# Reshaping a nanobody against Immunity protein 10

Our starting design was a nanobody modelled against Immunity protein 10 from Streptomyces, sitting mainly on the loop and short strand at the target's C-terminal end.

The target sequence: MSNAVNRPEWLVRVVAVQENVPDSCFIVGIAEDEYGEGRYLTLQSGLEEPGEQERRLGLDSYCVVNETGGVHYGGIESVALSADQISFRFTSEAVGALSLPDQEMTLDIAPGSDVQNLRDGLRRVLTYGNPDKFPAELHI

The starting nanobody: QVQLVESGGGLVQAGGSLRLSCAASGFTFSISLMAWYRQAPGKEREWVAAIIGEDDVTKYADSVKGRFTISRDNAKNTVYLQMNSLKPEDTAVYYCYVKTRGEYWGQGTQVTVSA

This is the structural model for those sequences.
């Protein structure tokens, strides 16, 4: 359905925030499809602060993964979250790595989604590790 | 025009305290990433403490955790670094930093901790 006044790229129907202890990572995910067949964005971090080796290799931040198979460490310049919408601004490098159509992405969030858990997860994952890769602005 | 002006540096005995201030303007202060970095003679610049977002999420380097506290006062557009239990290895030039649509640095303020 096309609504010319407000054109979010896709609707967030799934919010997942969880620790994956076997893989030693923390995951914040949003997706359009409950069965994993659509678009998604996941942000991942370690469960513990990065060590010397991770810093040396540039693995000392969250990473962003999406449905195109792209993986990028850092790359989010800003995030804004409200009760019914989330907006991102990405670096040019992240746009390339994730095959995004634009540096800015705005998504509606389906009613009944666990927005508070999403907010708490984003605060944690986006401030993992190296401050040089944190967003410049965080409005959540 | 982003402007950052540090103050509060000086000479202090080991175990003492100092409070650094950074007066800031020219950007959306309350949501921006702000940080303190330091550079000791012969060493690379390193981050010390960072603060971001409306809820003031804070992060610290391991070497200062428990001794230093970053905070900010949005009404005064000022970021602080409270430095307690200072050690000679904390001797460095301390720089205020903001990341917005670019990276901006203050002029630096010298902190010297005598044994």
């Amino acid at each position: 359905m096309s609504n010319a006044v407000n054109r979010p790229e896709w609707l967030v129907r799934v919010v997942a925030v969880q620790e994956n202890v076997p893989d030693s990572c923390f995951i914040v995910g949003i997706a359009e499809d409950e069965y994993g067949e659509g678009r998604y964005l996941t942000l991942q971090s370690g469960l513990e602060e990065p060590g010397e080796q991770e810093r040396r290799l540039g693995l000392d931040s969250y990473c962003v993964v999406n449905e195109t198979g792209g993986v990028h460490y850092g790359g989010i310049e800003s995030v804004a979250l409200s009760a019914d919408q989330i907006s991102f601004r990405f670096t040019s490098e992240a746009v390339g790595a994730l095959s995004l159509p634009d540096q800015e992405m705005t998504l509606d969030i389906a009613p009944g989604s666990d927005v508070q858990n999403l907010r708490d997860g984003l605060r944690r994952v986006l401030t993992y590790g190296n401050p040089d890769k944190f967003p410049a602005e965080l409005h959540i | 025009q982003v402007q950052l002006v540090e103050s509060g540096g000086g000479l202090v005995q080991a175990g003492g305290s100092l409070r650094l201030s950074c007066a800031a303007s020219g950007f959306t202060f309350s949501i921006s990433l702000m940080a303190w970095y330091r550079q000791a003679p012969g060493k690379e610049r390193e981050w010390v403490a960072a603060i971001i977002g409306e809820d003031d999420v804070t992060k610290y380097a391991d070497s200062v955790k428990g001794r230093f506290t970053i905070s900010r006062d949005n009404a005064k557009n000022t970021v602080y670094l409270q430095m307690n239990s200072l050690k000679p290895e904390d001797t460095a030039v301390y720089y205020c930093y903001v990341k917005t649509r670019g990276e901006y640095w203050g002029q630096g303020t010298q902190v010297t901790v005598s044994a």

All structures and binding effects here came from a prediction model, not from laboratory measurement. Numbering runs sequentially along each chain, without an antibody scheme, so any residue above 115 is the target's.

In CDR1, the binder's Ile31 and Leu33 made backbone hydrogen bonds with target Leu138 and Ala136. Its Trp47 and Ala50 rested on Pro131, while Ile52 covered Pro135 and Leu138. Asp55 in CDR2 formed a salt bridge with target Arg123, and Lys99 in CDR3 reached the backbone of Asp132 and Phe134. Each round tested a variant of the best design so far, the incumbent.

## Round 1: Gly53Ala

We set Gly53Ala against the incumbent, and its predicted binding was inferior. Gly53, in CDR2, had only grazed target Leu138. With a methyl group added, the model found no reliable placement for the binder, so contacts could not explain the loss. The starting design stayed.

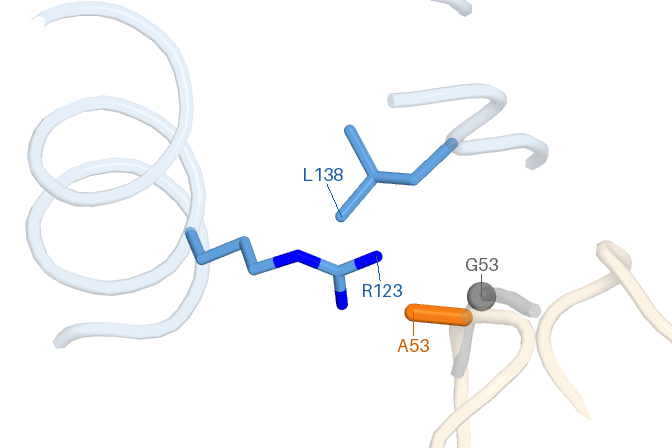
Gly53Ala near target Arg123 and Leu138, with the old side chain in gray, the new in orange and target residues in blue. In every panel, a dashed line is a polar contact in that particular model; some don't hold up in repeat predictions, and the text doesn't count them.

## Round 2: Gly53Asn

When Gly53Asn was applied, contact with the target was predicted to weaken greatly. The light touch on Leu138 gave way to an uncertain pose. Perhaps the loop, as it then stood, needed glycine's backbone freedom or lacked room for an amide. We kept glycine.

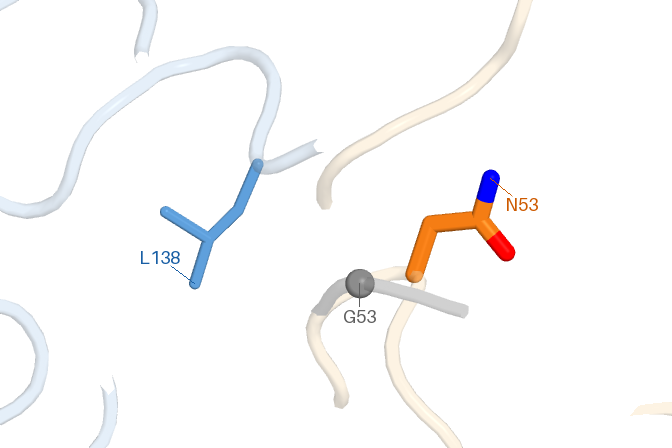
Gly53Asn laid onto the earlier pose, beside target Leu138.

## Round 3: Ile31Leu and Ile52Ala

With Ile31Leu and Ile52Ala introduced, the computed verdict was severe impairment. Ile31 had lain against target Glu137, and Ile52 against Pro135 and Leu138. No dependable pose remained. Alanine plausibly removed too much hydrophobic surface, although either substitution could have been responsible, and neither was kept.

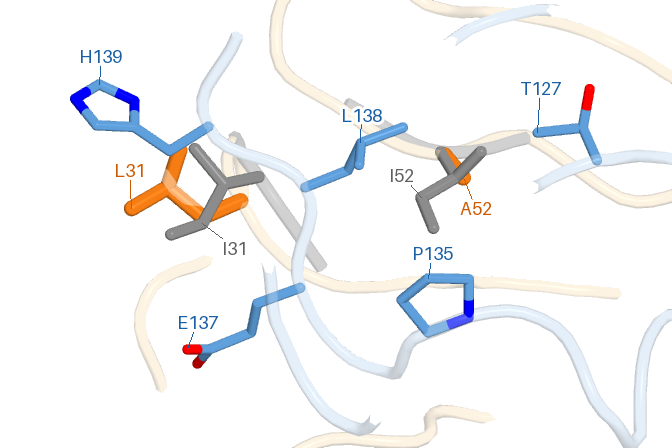
Ile31Leu and Ile52Ala laid onto the earlier pose, near target Pro135, Glu137 and Leu138.

## Round 4: Gly53Ala and Glu54Gly

Set against the incumbent, Gly53Ala with Glu54Gly showed far superior predicted binding. Glu54 had packed against and hydrogen-bonded to target His139, whereas Gly54 merely brushed the strand. Ala53, however, now made backbone hydrogen bonds with Ala136 and Leu138 and packed against Glu137. Around it, Ile31 lost its backbone bond, Val57 left Thr127, Tyr37 gained a bond to Asn130, and Ala50 and Ile52 reached Phe134 and Glu137 respectively.

Remember that Ala53 alone had been predicted to hurt. Glycine next door probably let CDR2 bend so that its backbone could pair with the target's strand. This variant became the incumbent.

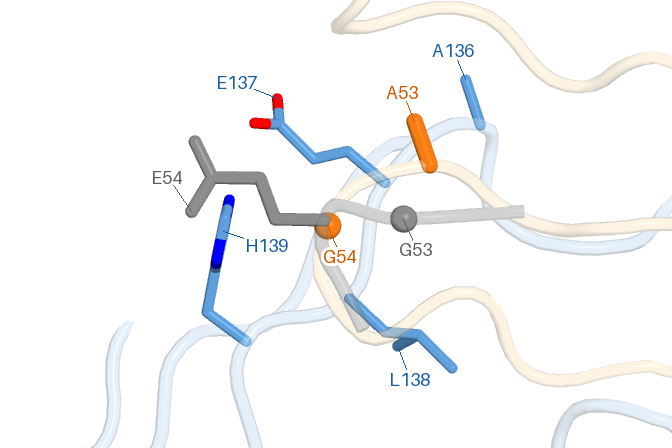
Gly53Ala and Glu54Gly, with the old binder laid onto the new pose, along target Ala136 to His139.

## Round 5: Ala50Asn and Lys99Arg

When Ala50Asn and Lys99Arg were applied, modelled binding weakened sharply. Ala50 had nestled against target Pro131 and Phe134, which the polar asparagine hardly reached. Arg99 preserved lysine's backbone hydrogen bonds but no longer packed against Asp132. Leu33 also slipped off Phe134, and Lys59 lost its salt bridge to the target's Glu49. The hydrophobic patch seemed to have loosened, and we discarded both.

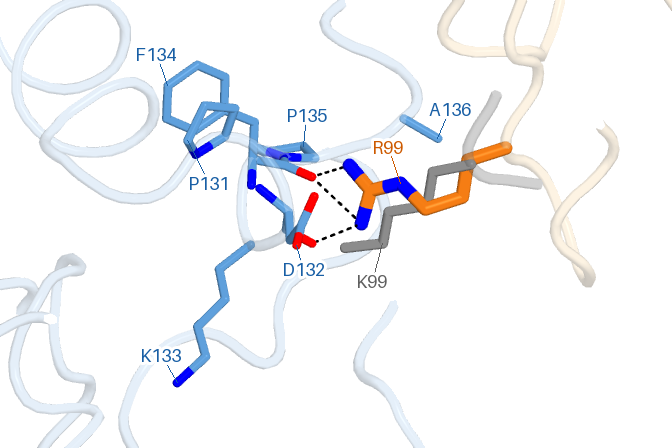
Lys99Arg beside the target loop from Pro131 to Ala136.

## Round 6: Ser32Asn and Lys99Met

For Ser32Asn with Lys99Met, the predicted verdict was a large impairment, with no trustworthy pose. Ser32 had only skimmed target Ala136, but Lys99 had bonded to the backbone of Asp132 and Phe134. Methionine's side chain cannot donate those bonds, a likely cost that we could not separate from the asparagine's. The incumbent stood.

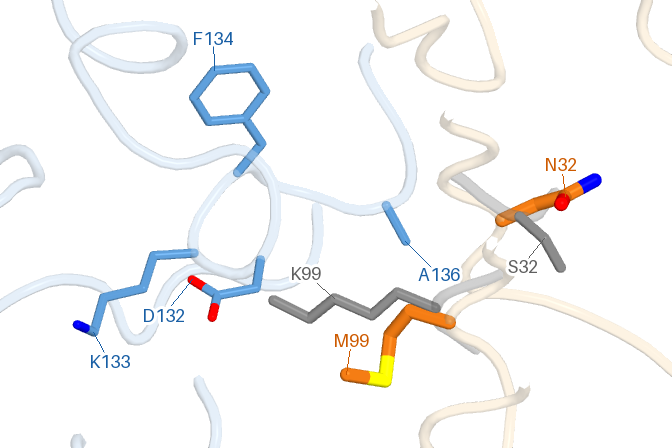
Lys99Met and Ser32Asn laid onto the earlier pose, near target Asp132, Phe134 and Ala136.

## Round 7: Leu33Asn and Ala53Gly

The Leu33Asn and Ala53Gly variant was computed to bind far less well than the incumbent, and its placement was uncertain. Leu33 had covered target Phe134 and Ala136, while Ala53 had paired with the strand. Putting an amide on a hydrophobic patch and loosening CDR2 were both plausible costs. Neither went forward.

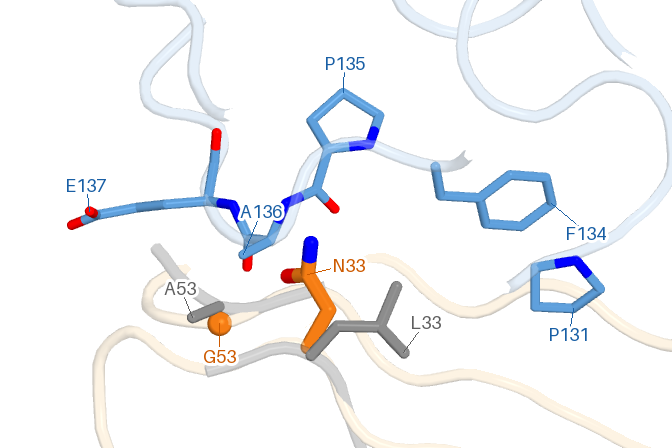
Leu33Asn and Ala53Gly laid onto the earlier pose, near target Phe134, Ala136 and Glu137.

## Round 8: Gly54Phe

When Gly54Phe was applied, the hold on the target was expected to weaken greatly. Gly54 had scarcely met Glu137, Leu138 and His139, yet replacing it left no convincing pose. That suggested glycine mattered for the loop's shape more than for its own contacts, and it stayed.

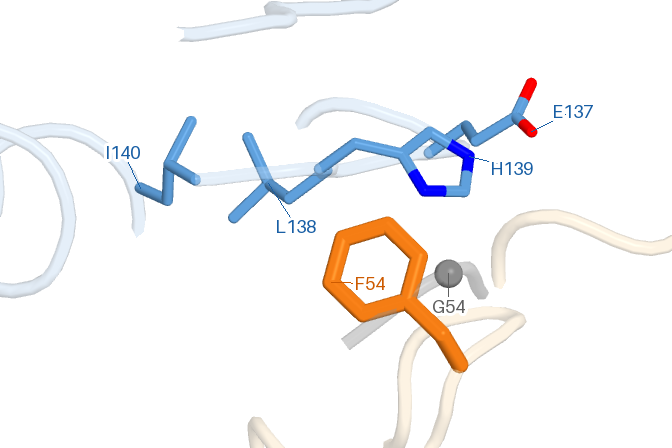
Gly54Phe laid onto the earlier pose, beside target Glu137 to Ile140.

## Round 9: Val57Ile

With Val57Ile introduced, the predicted verdict was improvement. Val57, in CDR2, had packed against target Leu138. Isoleucine kept that contact and also reached Arg123 on the helix. One extra carbon apparently bridged strand and helix while preserving valine's branched shape, and this became the incumbent.

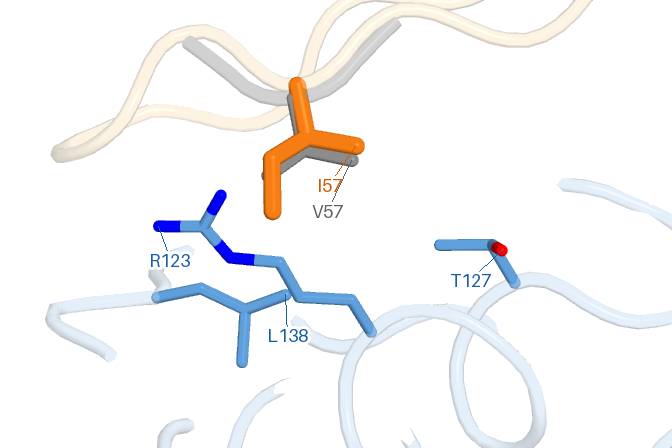
Val57Ile among target Arg123, Thr127 and Leu138.

## Round 10: Gly54Asp

Against the new incumbent, Gly54Asp was far inferior in predicted binding. Where glycine had lightly touched the target strand, aspartate left the pose unresolved. A charge near target Glu137 may have hurt, but neutral phenylalanine had also fared badly, so lost flexibility was the simpler inference. We retained Gly54.

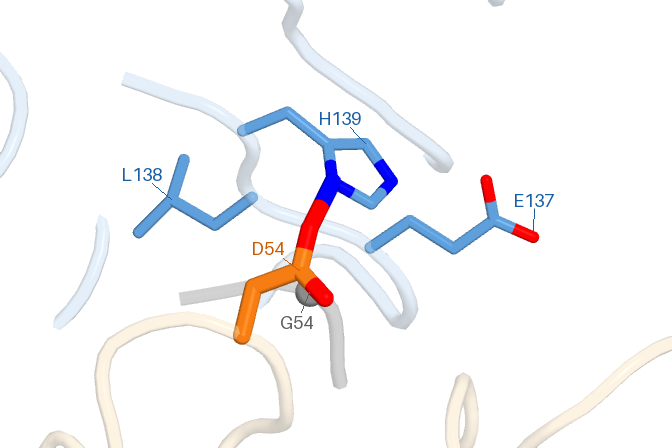
Gly54Asp beside target Glu137, Leu138 and His139.

## Round 11: Ile31Val and Ala53Met

When Ile31Val and Ala53Met were applied, computed binding fell steeply and the model could not settle on a pose. Both original residues had leaned on target Glu137. Valine offered less reach, and methionine may have crowded the close backbone pairing at position 53. Both were dropped.

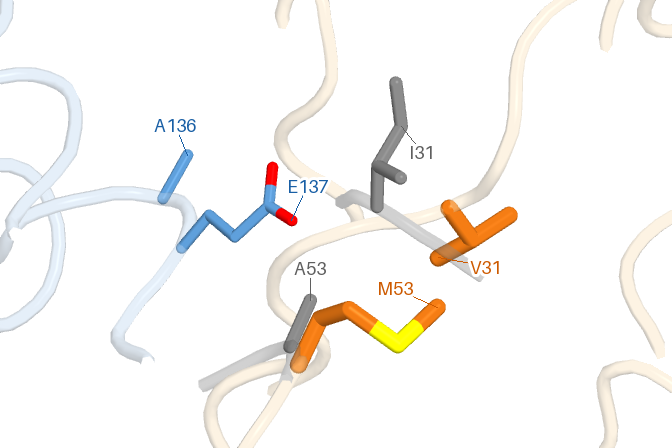
Ala53Met and Ile31Val near target Ala136 and Glu137.

## Round 12: Gly54Pro and Ile57Pro

Introducing Gly54Pro and Ile57Pro brought a predicted verdict of severe impairment, without a reliable pose. Proline restricts the backbone and lacks an amide hydrogen. The pair could therefore have distorted CDR2 while also removing isoleucine's packing against target Arg123 and Leu138. The incumbent remained.

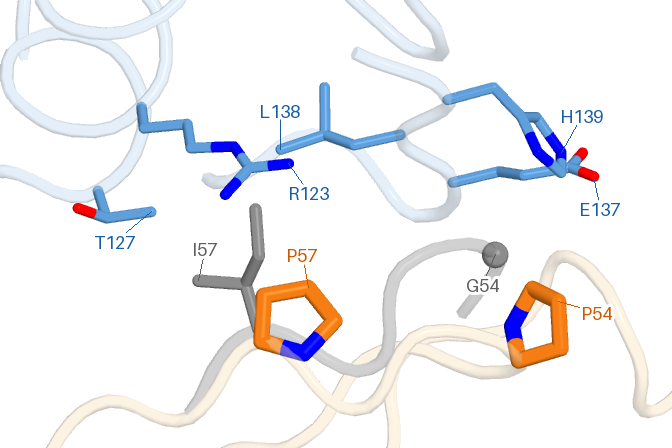
Ile57Pro and Gly54Pro laid onto the earlier pose, near target Arg123, Leu138 and His139.

## Round 13: Asp55Ser and Ile57Phe

We compared Asp55Ser plus Ile57Phe with the incumbent, and modelled binding was much poorer, with no clear placement. Asp55 had made a salt bridge with target Arg123, bonded to the backbone of Leu138 and Ile140, and packed against Leu138 and His139. Serine gave up the charge, and phenylalanine may have overfilled isoleucine's space. We kept neither.

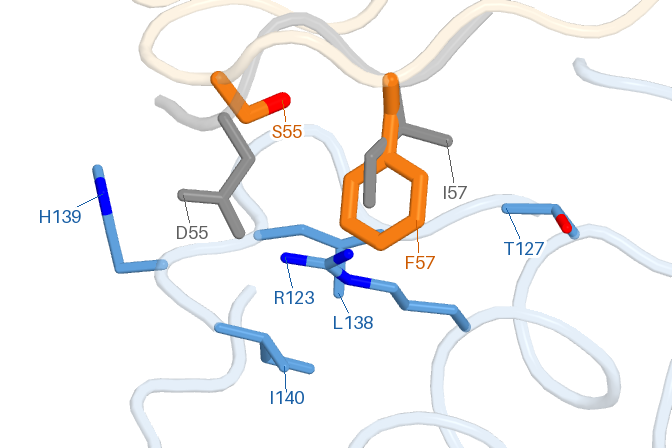
Ile57Phe and Asp55Ser near target Arg123, Leu138, His139 and Ile140.

## Round 14: Thr58Ile and Glu103His

When Thr58Ile and Glu103His were applied, contact with the target was predicted to strengthen. Position 58 had no consistent target contact before or after. Glu103, in CDR3, had placed its negative charge near target Asp132, and histidine packed against that residue instead. Relief of repulsion was an attractive explanation, although the substitutions were never tested apart and the binder's Arg101 now sat near the target's like-charged Arg89. Both entered the incumbent.

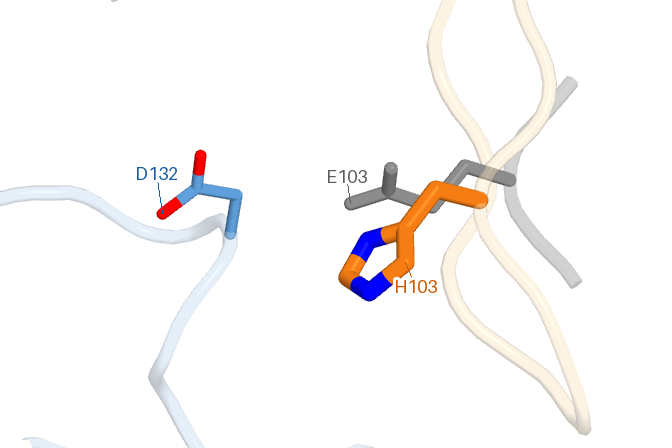
Glu103His beside target Asp132.

## Round 15: Ile52Val and Gly54Asp

For Ile52Val with Gly54Asp, the computed verdict was a large impairment. Ile52 had packed against target Phe134, Glu137 and Leu138, whereas valine made only glancing contacts. Asp54 gained a hydrogen bond to His139 and packing against Leu138, but Ala53 lost its backbone bond to Ala136, and Ile31 and Leu33 lost packing. New contacts elsewhere apparently could not compensate for a disturbed centre, so the incumbent stayed.

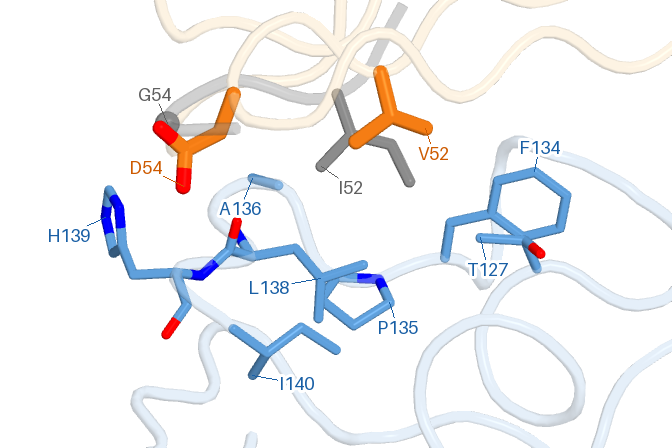
Ile52Val and Gly54Asp near target Phe134, Ala136, Leu138 and His139.

## Round 16: Ile31Leu and Leu33Tyr

Set against the incumbent, Ile31Leu with Leu33Tyr had far inferior predicted binding. Leu31 did not maintain isoleucine's contact with target Glu137. Tyr33 still touched Ala136 but lost the backbone bond there and the packing against Phe134, while Ala50 came off Pro131. The larger ring may have pushed the surfaces apart. Neither substitution was retained.

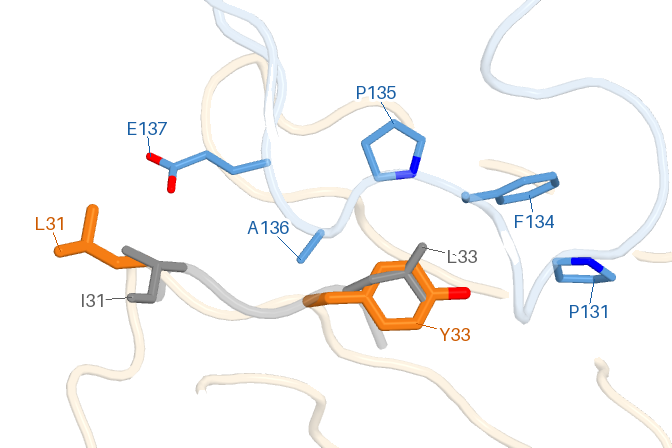
Leu33Tyr and Ile31Leu near target Pro131, Phe134, Ala136 and Glu137.

## Round 17: Asp55Trp and Lys99Met

When Asp55Trp and Lys99Met were applied, predicted binding weakened greatly and no firm pose emerged. Asp55 had held the target's last few residues, and Lys99 the loop backbone at Asp132 and Phe134. Hydrophobic replacements probably sacrificed polar contacts at both sites, and we carried neither forward.

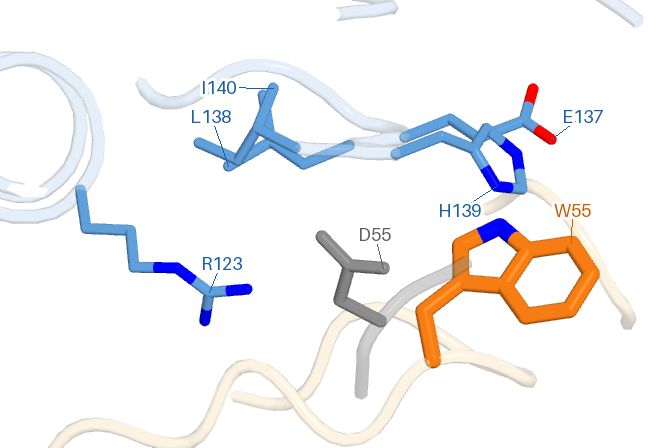
Asp55Trp laid onto the earlier pose, near target Arg123 and Leu138 to Ile140.

## Round 18: Ser32Gly

With Ser32Gly introduced, the predicted verdict was essentially no change. Serine and glycine both just grazed target Ala136. Leu33 gained contact with Pro131 while Ile31 lost Glu137, suggesting an even trade and little role for the serine's hydroxyl. The incumbent stayed.

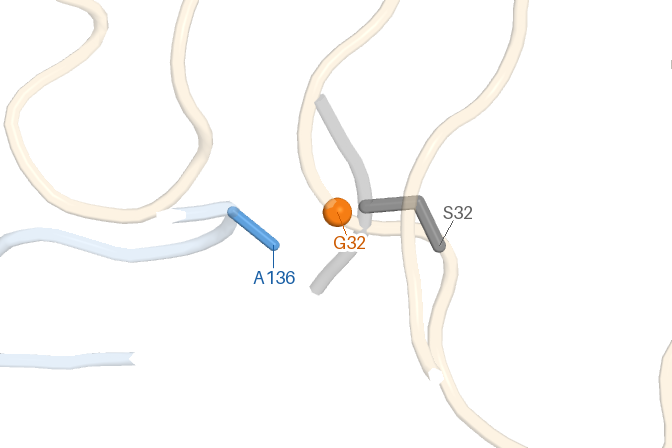
Ser32Gly beside target Ala136.

## What this target wants from a binder

The best design came from round 14 and carried Gly53Ala, Glu54Gly, Val57Ile, Thr58Ile and Glu103His. Its interface was confidently modelled, and its predicted binding was far better than the starting design's.

The final sequence: QVQLVESGGGLVQAGGSLRLSCAASGFTFSISLMAWYRQAPGKEREWVAAIIAGDDIIKYADSVKGRFTISRDNAKNTVYLQMNSLKPEDTAVYYCYVKTRGHYWGQGTQVTVSA

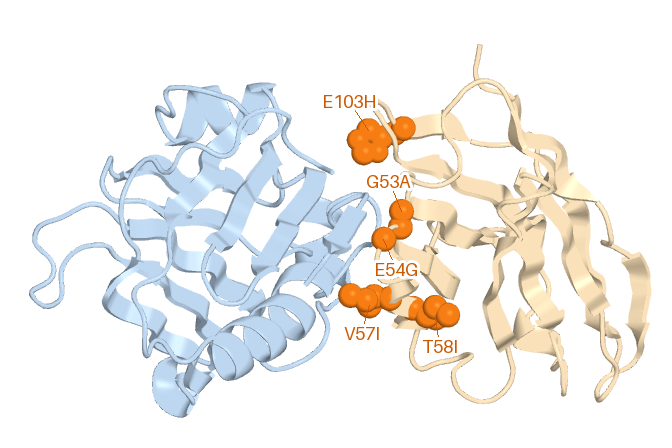
The final complex, with the target in pale blue, the binder in pale orange and side chains that differ from the start as orange spheres.

The predictions favored a CDR2 backbone paired with the target from Ala136 to Ile140, through the binder's Ala53 and Asp55. Alanine helped only in company with Gly54, and every variant that replaced that glycine was predicted to bind far less well.

Around this pairing, they favored closely fitted hydrophobic side chains on the binder: Trp47 and Ala50 on Pro131, Leu33 and Ile52 on Phe134, Ile31 on Glu137, and Ile57 between Leu138 and Arg123. At the target's Asp132 loop, the preferred design offered hydrogen bond donors in Tyr37 and Lys99, with histidine in place of an acid at 103.

The predictions argued against any side chain at 54 beside Ala53, polar groups at 33 and 50, aromatic bulk at 33, 55 and 57, shortening Ile52, and replacing Lys99. Apart from position 54, those warnings came from paired substitutions, so individual blame remained uncertain.